Antibody Fv designs against PqqD

The target was pyrroloquinoline quinone biosynthesis protein PqqD from unclassified Chloroflexota.

Target sequence: MADNGTMKVRHCEGAVWRLIDGEVVVLSPVDISIHALTGCGGRVWELIMEEATVSEIIDAICDEYDVEPQRAQREITEFVNKLAAMKLVEMVPLVSGEVGR

Starting Fv, numbered sequentially along each chain: VH: QVHLQQSGAELMKPGASVKISCKATGYNYKRVIFEWVKQRPGHGLEWLGEIELDEGVPHYNEKFKGKATFTTDTSSNTAYMQLSSLTSEDSAVYYCSRSRKLGHYLYWGQGTSVTVSS VL: DIVMTQATPSIPVTPGESVSISCRSNKSLLYNPELWNLYWFLQRPGQSPRLLIFRAFFRASGVPDRFSGSGSGTAFTLRISRVEAADVGIYFCLQTLEYPLTFGAGTKLELK

A model of the two together, with the target as the first chain:
């Protein structure tokens, strides 16, 4: 499997999202379906809004949640891939010199 | 998980200097930043500034420049704040908080009380 | 400097009520098209500040879902549904858009 750790994740232009009662709710443009992001999924979505790489997302979740790093890596990668399959996010190459705060 | 342990309470005389420590333990990433915050009764919270652990580059609130000096010891994951020329206005509880790139202010130390007696 | 104003210094509550705490800035806190650099903290008596809400909307790890943030631009609100006795304390907002980082003066939530 390709190493997505150096690829940044950003939400797709057609993706619609809202905060409802403090939870992130997304609308997939593929099938016009509505999904609530539970657990740490809201934090992952916020990191995607900051255009974090997959590696940066995993690092943040491991820093902020009580989760084993290898499990976090597997589950976050699976979650981001699921969001990409639903056309909610896309992977893009990190542009040299482009650094988050 | 990350834990921030600050040094104990200090009773100081006017004109003295004091150095407060904040030691991070637990799972740490590189490029962490220590934030320093002052709290006086009735005055709320004031941000004193921040310092990056690894490179030791500080950024001060101009209001406290010259009063507070930040340093780090990367080998022990410890940040320090020195307060100089103490006056009664420096009597407060001082907190450290840890941030990082793409992180937020989730972790806070327990606070260090500094009392400057007249 | 960005000035953060919490106009209400104290709000008396009865457990079970819902309350809203306001915070205003003198400058827009927009960080990028959809994020606001506004944070909410609770400080219970004798304790360190605890992060509740980051980027105006997102609950921090371990924060109950009865806490929610809203707002945009220069006006932000923390809502607490079904207030509990453990929610008493002082609530602060913080902006991180520009140095120096600045807090609101706080809003104390206290039992009637």
């Amino acid at each position: 499997m390709a190493d997505n750790g150096t690829m940044k994740v950003r939400h797709c232009e057609g993706a619609v999202w809202r905060l409802i009662d403090g939870e992130v709710v997304v609308l997939s443009p593929v099938d016009i379906s509505i999904h609530a992001l539970t657990g740490c999924g809201g934090r992952v979505w916020e990191l995607i809004m900051e255009e974090a790489t997959v590696s940066e997302i995993i690092d943040a979740i491991c820093d902020e949640y009580d989760v084993e790093p290898q499990r976090a890596q597997r589950e976050i990668t699976e979650f981001v891939n699921k969001l990409a399959a639903m056309k909610l996010v896309e992977m893009v190459p990190l542009v040299s010199g482009e650094v988050g705060r | 998980q990350v834990h921030l342990q600050q040094s104990g309470a200090e009773l100081m005389k006017p004109g003295a200097s004091v150095k407060i420590s904040c030691k991070a333990t637990g799972y740490n990433y590189k490029r962490v930043i220590f934030e320093w915050v002052k709290q006086r009764p009735g005055h709320g919270l004031e941000w004193l500034g921040e310092i990056e652990l690894d490179e030791g580059v500080p950024h001060y609130n101009e209001k406290f420049k010259g009063k507070a000096t930040f340093t780090t010891d990367t080998s022990s994951n410890t940040a320090y704040m020195q307060l100089s020329s103490l006056t009664s206005e420096d009597s407060a509880v001082y907190y450290c908080s840890r941030s990082r790139k793409l992180g937020h202010y989730l972790y806070w130390g327990q606070g260090t009380s500094v009392t400057v007696s007249s | 400097d960005i000035v953060m104003t919490q106009a209400t210094p104290s709000i008396p509550v009865t457990p079970g009520e819902s309350v809203s705490i306001s915070c205003r800035s003198n400058k827009s806190l927009l960080y990028n098209p959809e994020l606001w650099n506004l944070y909410w903290f609770l400080q219970r008596p004798g304790q360190s500040p605890r992060l509740l809400i980051f980027r105006a909307f997102f609950r921090a790890s371990g924060v109950p879902d009865r806490f929610s943030g809203s707002g945009s631009g220069t006006a932000f609100t923390l809502r607490i549904s079904r207030v509990e006795a453990a929610d008493v304390g002082i609530y602060f907002c913080l902006q991180t858009l520009e140095y120096p980082l600045t807090f609101g003066a706080g809003t104390k939530l206290e039992l009637k």

All structures and binding outcomes described here were computed, not measured.

1. If tested, heavy-chain Y29→S should come out ahead of the starting design. In CDR-H1, tyrosine had lain against target D59 and D63 and hydrogen-bonded to the D59 backbone. Serine bonded to D59 and still touched D63, while heavy-chain Y27 and R100 also reached target D59. The smaller side chain may have let its neighbours approach this acidic helix. This design became the incumbent.

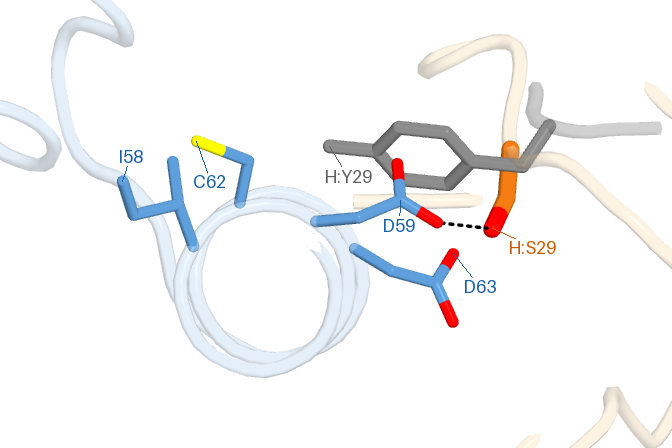
Heavy-chain Y29→S beside target D59 and D63, with the old side chain gray, the new one orange and target residues blue. Throughout, dashed lines are the polar contacts of just the one model drawn; the description keeps to bonds found in a majority of the models.

2. Heavy-chain V57→T + light-chain N32→K + light-chain F54→H was predicted to favor binding. Light-chain K32, in CDR-L1, gained a hydrogen bond to the target E50 backbone. Light-chain framework H54 kept phenylalanine's contact with target R43 and hydrogen-bonded to E46, although light-chain R55 lost its salt bridge there. Heavy-chain position 57 stayed off the interface. The new donors plausibly suited this polar surface, and all three edits were carried forward without any being isolated.

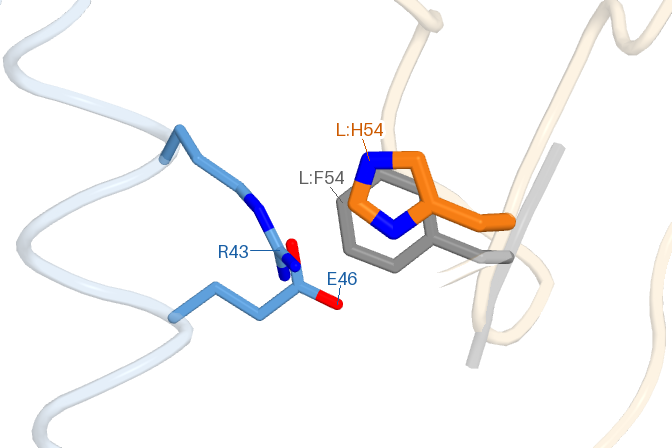
Light-chain F54→H beside target R43 and E46.

3. Predicted binding after heavy-chain R31→T + light-chain E34→L + light-chain S61→L was essentially unchanged. The leucines touched target W17 and Y65 respectively, as their predecessors had, so the added hydrophobic surface found no new partner. Heavy-chain position 31 made no lasting contact either way. The incumbent stayed.

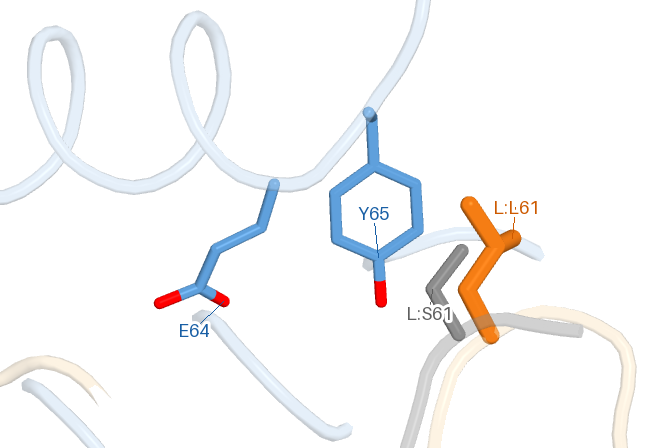
Light-chain S61→L beside target E64 and Y65.

4. The heavy-chain L102→I + light-chain F57→A variant was modelled to bind about as well as the incumbent. In CDR-H3, isoleucine stayed against target A52 and E56 but lost the backbone hydrogen bond to target R43. In CDR-L2, alanine gave up most of the ring's contact with target L19. Neither edit was kept.

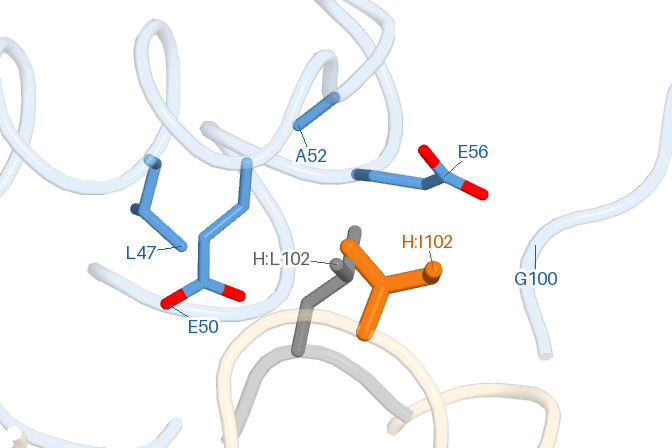
Heavy-chain L102→I among target E50, A52 and E56.

5. In a test, heavy-chain L102→I + heavy-chain H104→K should outperform the incumbent. Isoleucine again sat against target A52 and E56. Lysine gave up histidine's hydrogen bond to target E64 and only grazed the surface. However, the heavy-chain G103 backbone now bonded to target R43 and E50, and heavy-chain Y105 met target E64, suggesting that CDR-H3 had settled into a better position. Both edits were carried forward.

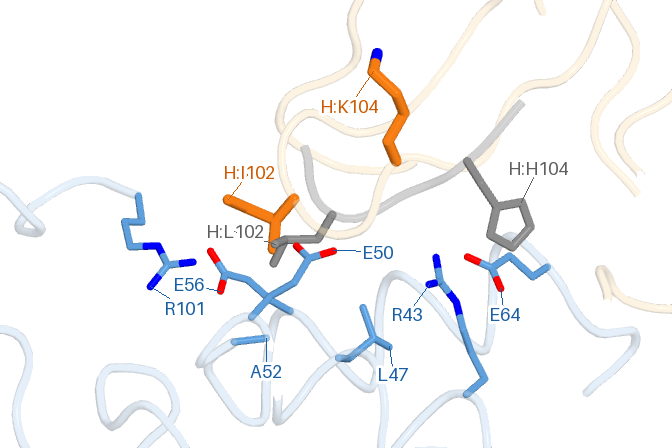
Heavy-chain L102→I + H104→K near target R43, E50, A52, E56 and E64.

6. Heavy-chain I102→K + light-chain F57→Y was predicted to disfavor binding. Lysine formed a salt bridge with target E56 and a hydrogen bond to the E51 backbone, while tyrosine kept the contact with target L19. Hydrogen bonds from heavy-chain K30 to target D59 and from light-chain H54 to target R43 disappeared. These mixed changes did not clearly explain the decline, and the incumbent stayed.

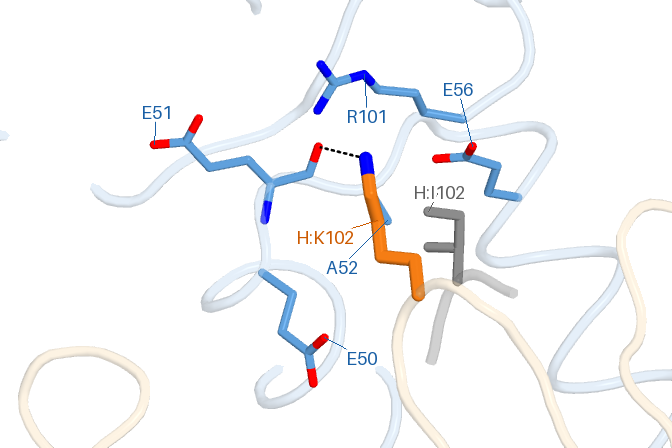
Heavy-chain I102→K among target E51, A52, E56 and R101.

7. After heavy-chain E52→D + light-chain P33→K + light-chain F57→A, computed binding remained about level. The first two positions had little or no contact with the target. Alanine again loosened the contact with target L19, suggesting that this ring contributed little. The edits were set aside.

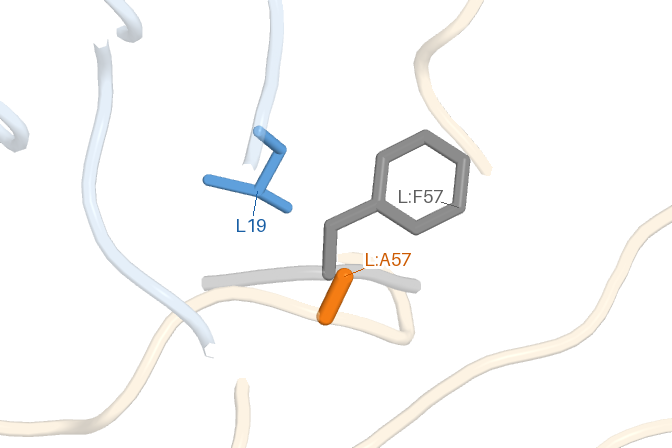
Light-chain F57→A beside target L19.

8. The heavy-chain Y105→F + light-chain H54→N variant was expected to bind far worse. Without its hydroxyl, the CDR-H3 ring no longer rested on target E64. Asparagine kept a hydrogen bond to target R43 but lost histidine's packing there and its bond to target E46. Either edit could have been responsible, and both were dropped.

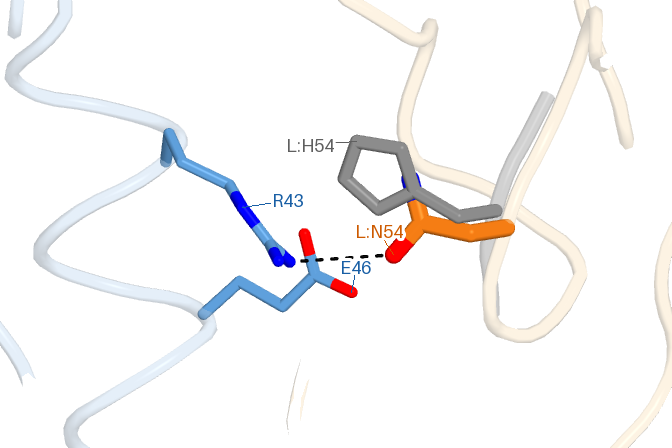
Light-chain H54→N beside target R43 and E46.

9. If tested, heavy-chain S29→G + heavy-chain R100→K + light-chain F58→K should fall far behind the incumbent. In CDR-H3, arginine had bridged target D63 and E64 while lying against A60; lysine paired with D59 and D63 instead. Glycine nearly lost touch with target D59, and light-chain K58 lacked the ring's hydrophobic contact with target L19. Preserving the CDR-H3 charge was not enough in this combination, which was discarded.

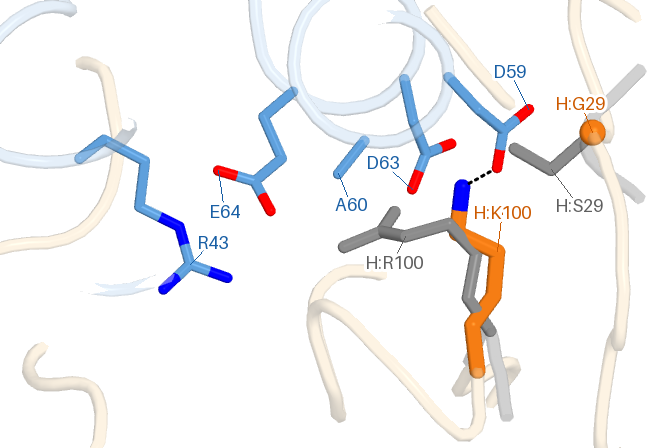
Heavy-chain R100→K + S29→G near target D59, A60, D63 and E64.

10. Heavy-chain R100→G + light-chain F57→W strongly disfavored predicted binding. Glycine removed the salt bridges to target D63 and E64, and heavy-chain Y27 lost its hold on target D59 and C62. Tryptophan simply kept the contact with target L19, so the missing arginine seemed the likelier cause. The incumbent stayed.

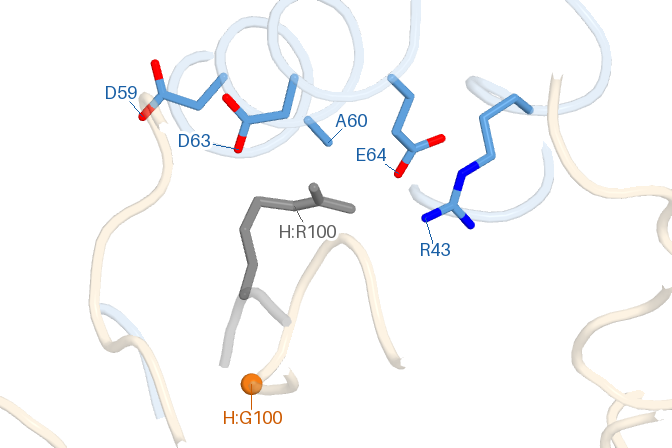
Heavy-chain R100→G beside target A60, D63 and E64.

11. Modelled binding after heavy-chain R31→Y + light-chain H54→K + light-chain S61→V was about unchanged. Tyrosine exchanged contacts with the target's C-terminal tail for target S55, E56 and D59. Lysine formed a salt bridge with target E46, perhaps offset by repulsion from nearby R43. Valine still touched target Y65 but lost serine's bond to the E64 backbone. None of the edits was kept.

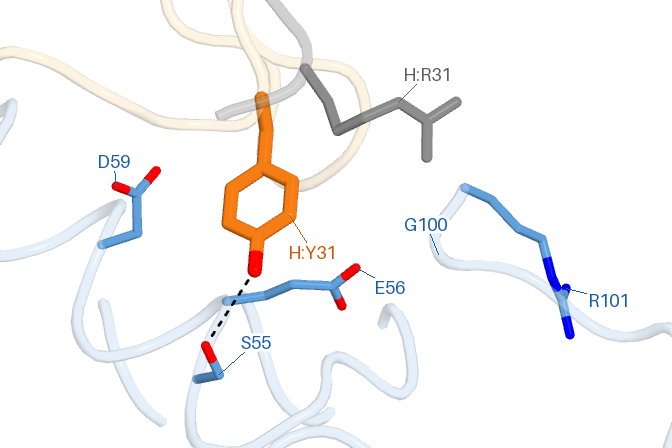
Heavy-chain R31→Y near target S55, E56, D59, G100 and R101.

12. The heavy-chain Y27→R + heavy-chain R100→F variant was predicted to bind far worse. The CDR-H1 tyrosine had spanned target D59, C62 and D63, whereas its replacement reached only C62. Phenylalanine touched target A60 but could not pair with the neighbouring acids, and heavy-chain G103 lost its backbone bonds. Both edits thinned the contact with the same helix, and both were dropped.

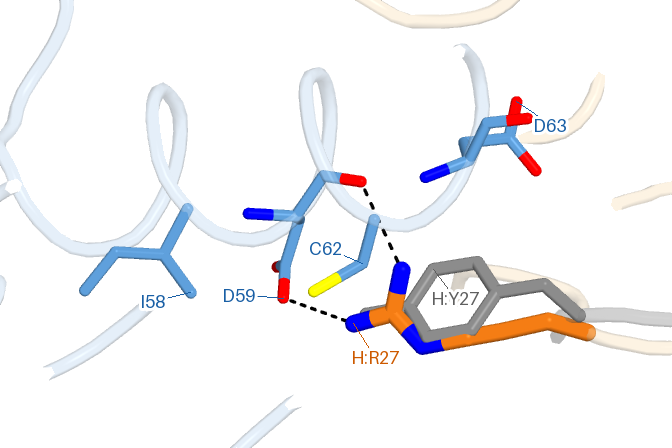
Heavy-chain Y27→R beside target D59, C62 and D63.

13. If tested, heavy-chain R31→S + light-chain L35→H + light-chain S61→G should trail the incumbent. Serine largely released the target's tail. In CDR-L1, histidine bonded to the target M49 backbone but lost leucine's contact with E50. Glycine lost the bond to the target E64 backbone and only brushed Y65. Several small losses may have added up, and the incumbent stayed.

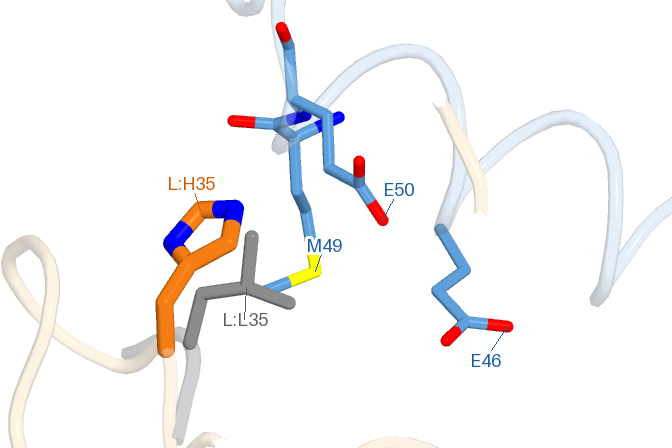
Light-chain L35→H beside target M49 and E50.

14. Heavy-chain S29→D + heavy-chain Y107→R had a neutral influence on predicted binding. Aspartate put a negative charge beside target D59, though heavy-chain R31 gained a possibly compensating salt bridge to that residue. The new CDR-H3 arginine traded tyrosine's contacts with target D63 for a bond to the E64 backbone. Neither edit was kept.

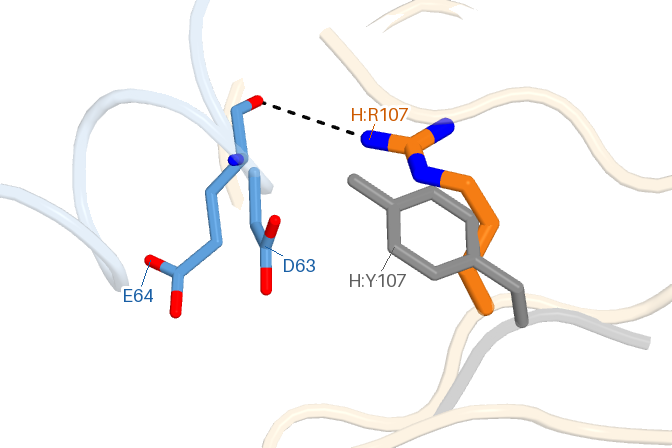
Heavy-chain Y107→R beside target D63 and E64.

15. Computed binding after heavy-chain R100→D + heavy-chain Y107→I was reduced. Aspartate replaced arginine's salt bridges with a like charge near target E64, and isoleucine lost tyrosine's bond to the target D63 backbone. Repulsion probably contributed, although the contacts did not explain why this design suffered less than others lacking that arginine. The incumbent stayed.

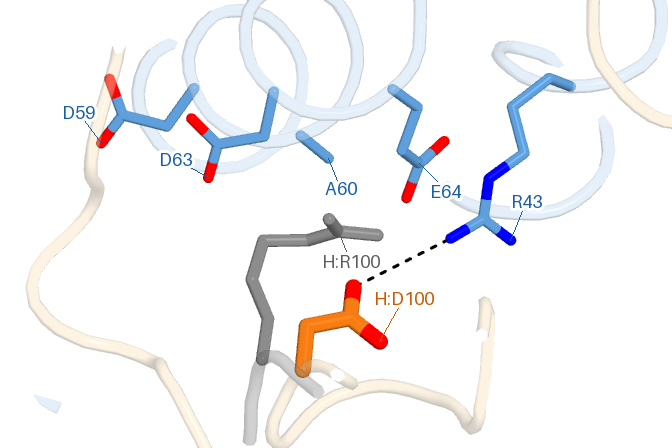
Heavy-chain R100→D beside target D63 and E64.

16. The heavy-chain Y27→S + heavy-chain R100→L variant was modelled to bind far worse. Serine was apparently too small to cover the helix as tyrosine had. Leucine lay against target D59, A60 and D63 but offered no complementary charge. The Fv shifted on the target, and heavy-chain G103 lost its backbone bonds. Both edits were discarded.

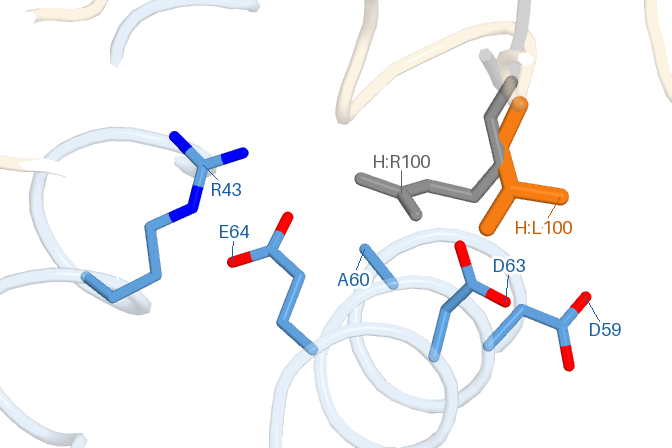
Heavy-chain R100→L beside target D59, A60 and D63.

17. If tested, light-chain E34→D should come out level with the incumbent. Glutamate had only skimmed target M49, and aspartate skimmed W17 and M49, so the length of this peripheral CDR-L1 acid seemed unimportant. The edit was not kept.

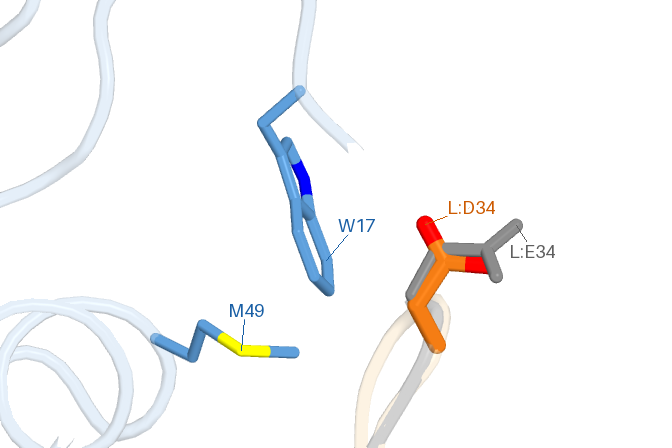
Light-chain E34→D beside target W17 and M49.

18. Heavy-chain I102→N + heavy-chain G103→R was expected to disfavor binding. Asparagine touched target L47 instead of A52 and E56, and glycine's backbone bonds to target R43 and E50 vanished. Heavy-chain R100 also exchanged its salt bridges with target D63 and E64 for one with D59. A bulky residue in place of glycine may have distorted the loop, though the edits were not separated. The incumbent stayed.

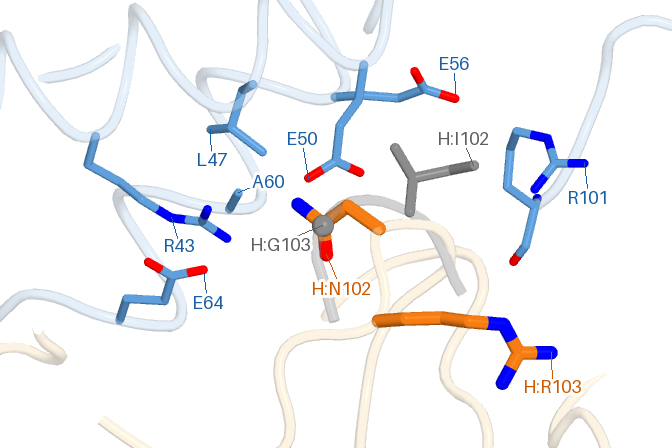
Heavy-chain I102→N + G103→R near target R43, L47, E50 and E56.

The best design overall was design 5, predicted to bind far better than the start, with a confidently modelled interface. It carried heavy-chain Y29→S + V57→T + L102→I + H104→K and light-chain N32→K + F54→H.

Final sequence: VH: QVHLQQSGAELMKPGASVKISCKATGYNSKRVIFEWVKQRPGHGLEWLGEIELDEGTPHYNEKFKGKATFTTDTSSNTAYMQLSSLTSEDSAVYYCSRSRKIGKYLYWGQGTSVTVSS VL: DIVMTQATPSIPVTPGESVSISCRSNKSLLYKPELWNLYWFLQRPGQSPRLLIHRAFFRASGVPDRFSGSGSGTAFTLRISRVEAADVGIYFCLQTLEYPLTFGAGTKLELK

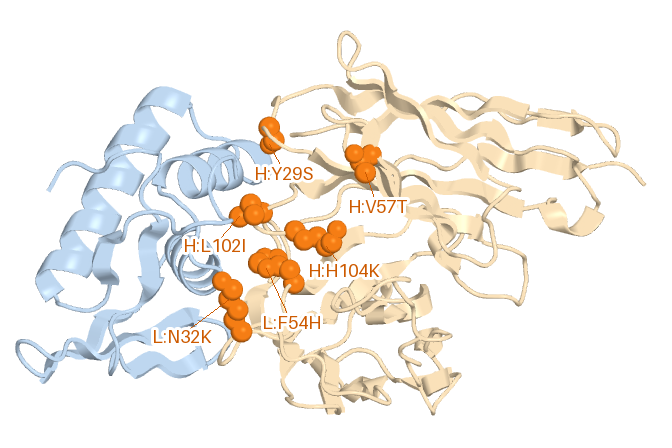
The final complex, with the target pale blue, the binder pale orange and side chains that differ from the start as orange spheres.

The predictions favored a binder that met the target's acidic D59–E64 stretch with both charge and packing: arginine at heavy-chain 100, tyrosine at heavy-chain 27 and a small serine at heavy-chain 29, supported by heavy-chain R98, Y105 and Y107. Near target R43, E46 and E50, they favored glycine at heavy-chain 103 and a donor able to reach target E46, histidine or lysine, at light-chain 54. The better designs also kept aliphatic residues at heavy-chain 102 and light-chain 35, and phenylalanine at light-chain 58. Apart from the serine, these preferences were inferred from combined edits.

Light-chain 34 and 57 appeared tolerant. The predictions argued against replacing heavy-chain R100, even with lysine, giving up heavy-chain Y27 or G103, making heavy-chain 102 polar, or shortening light-chain 54 to asparagine.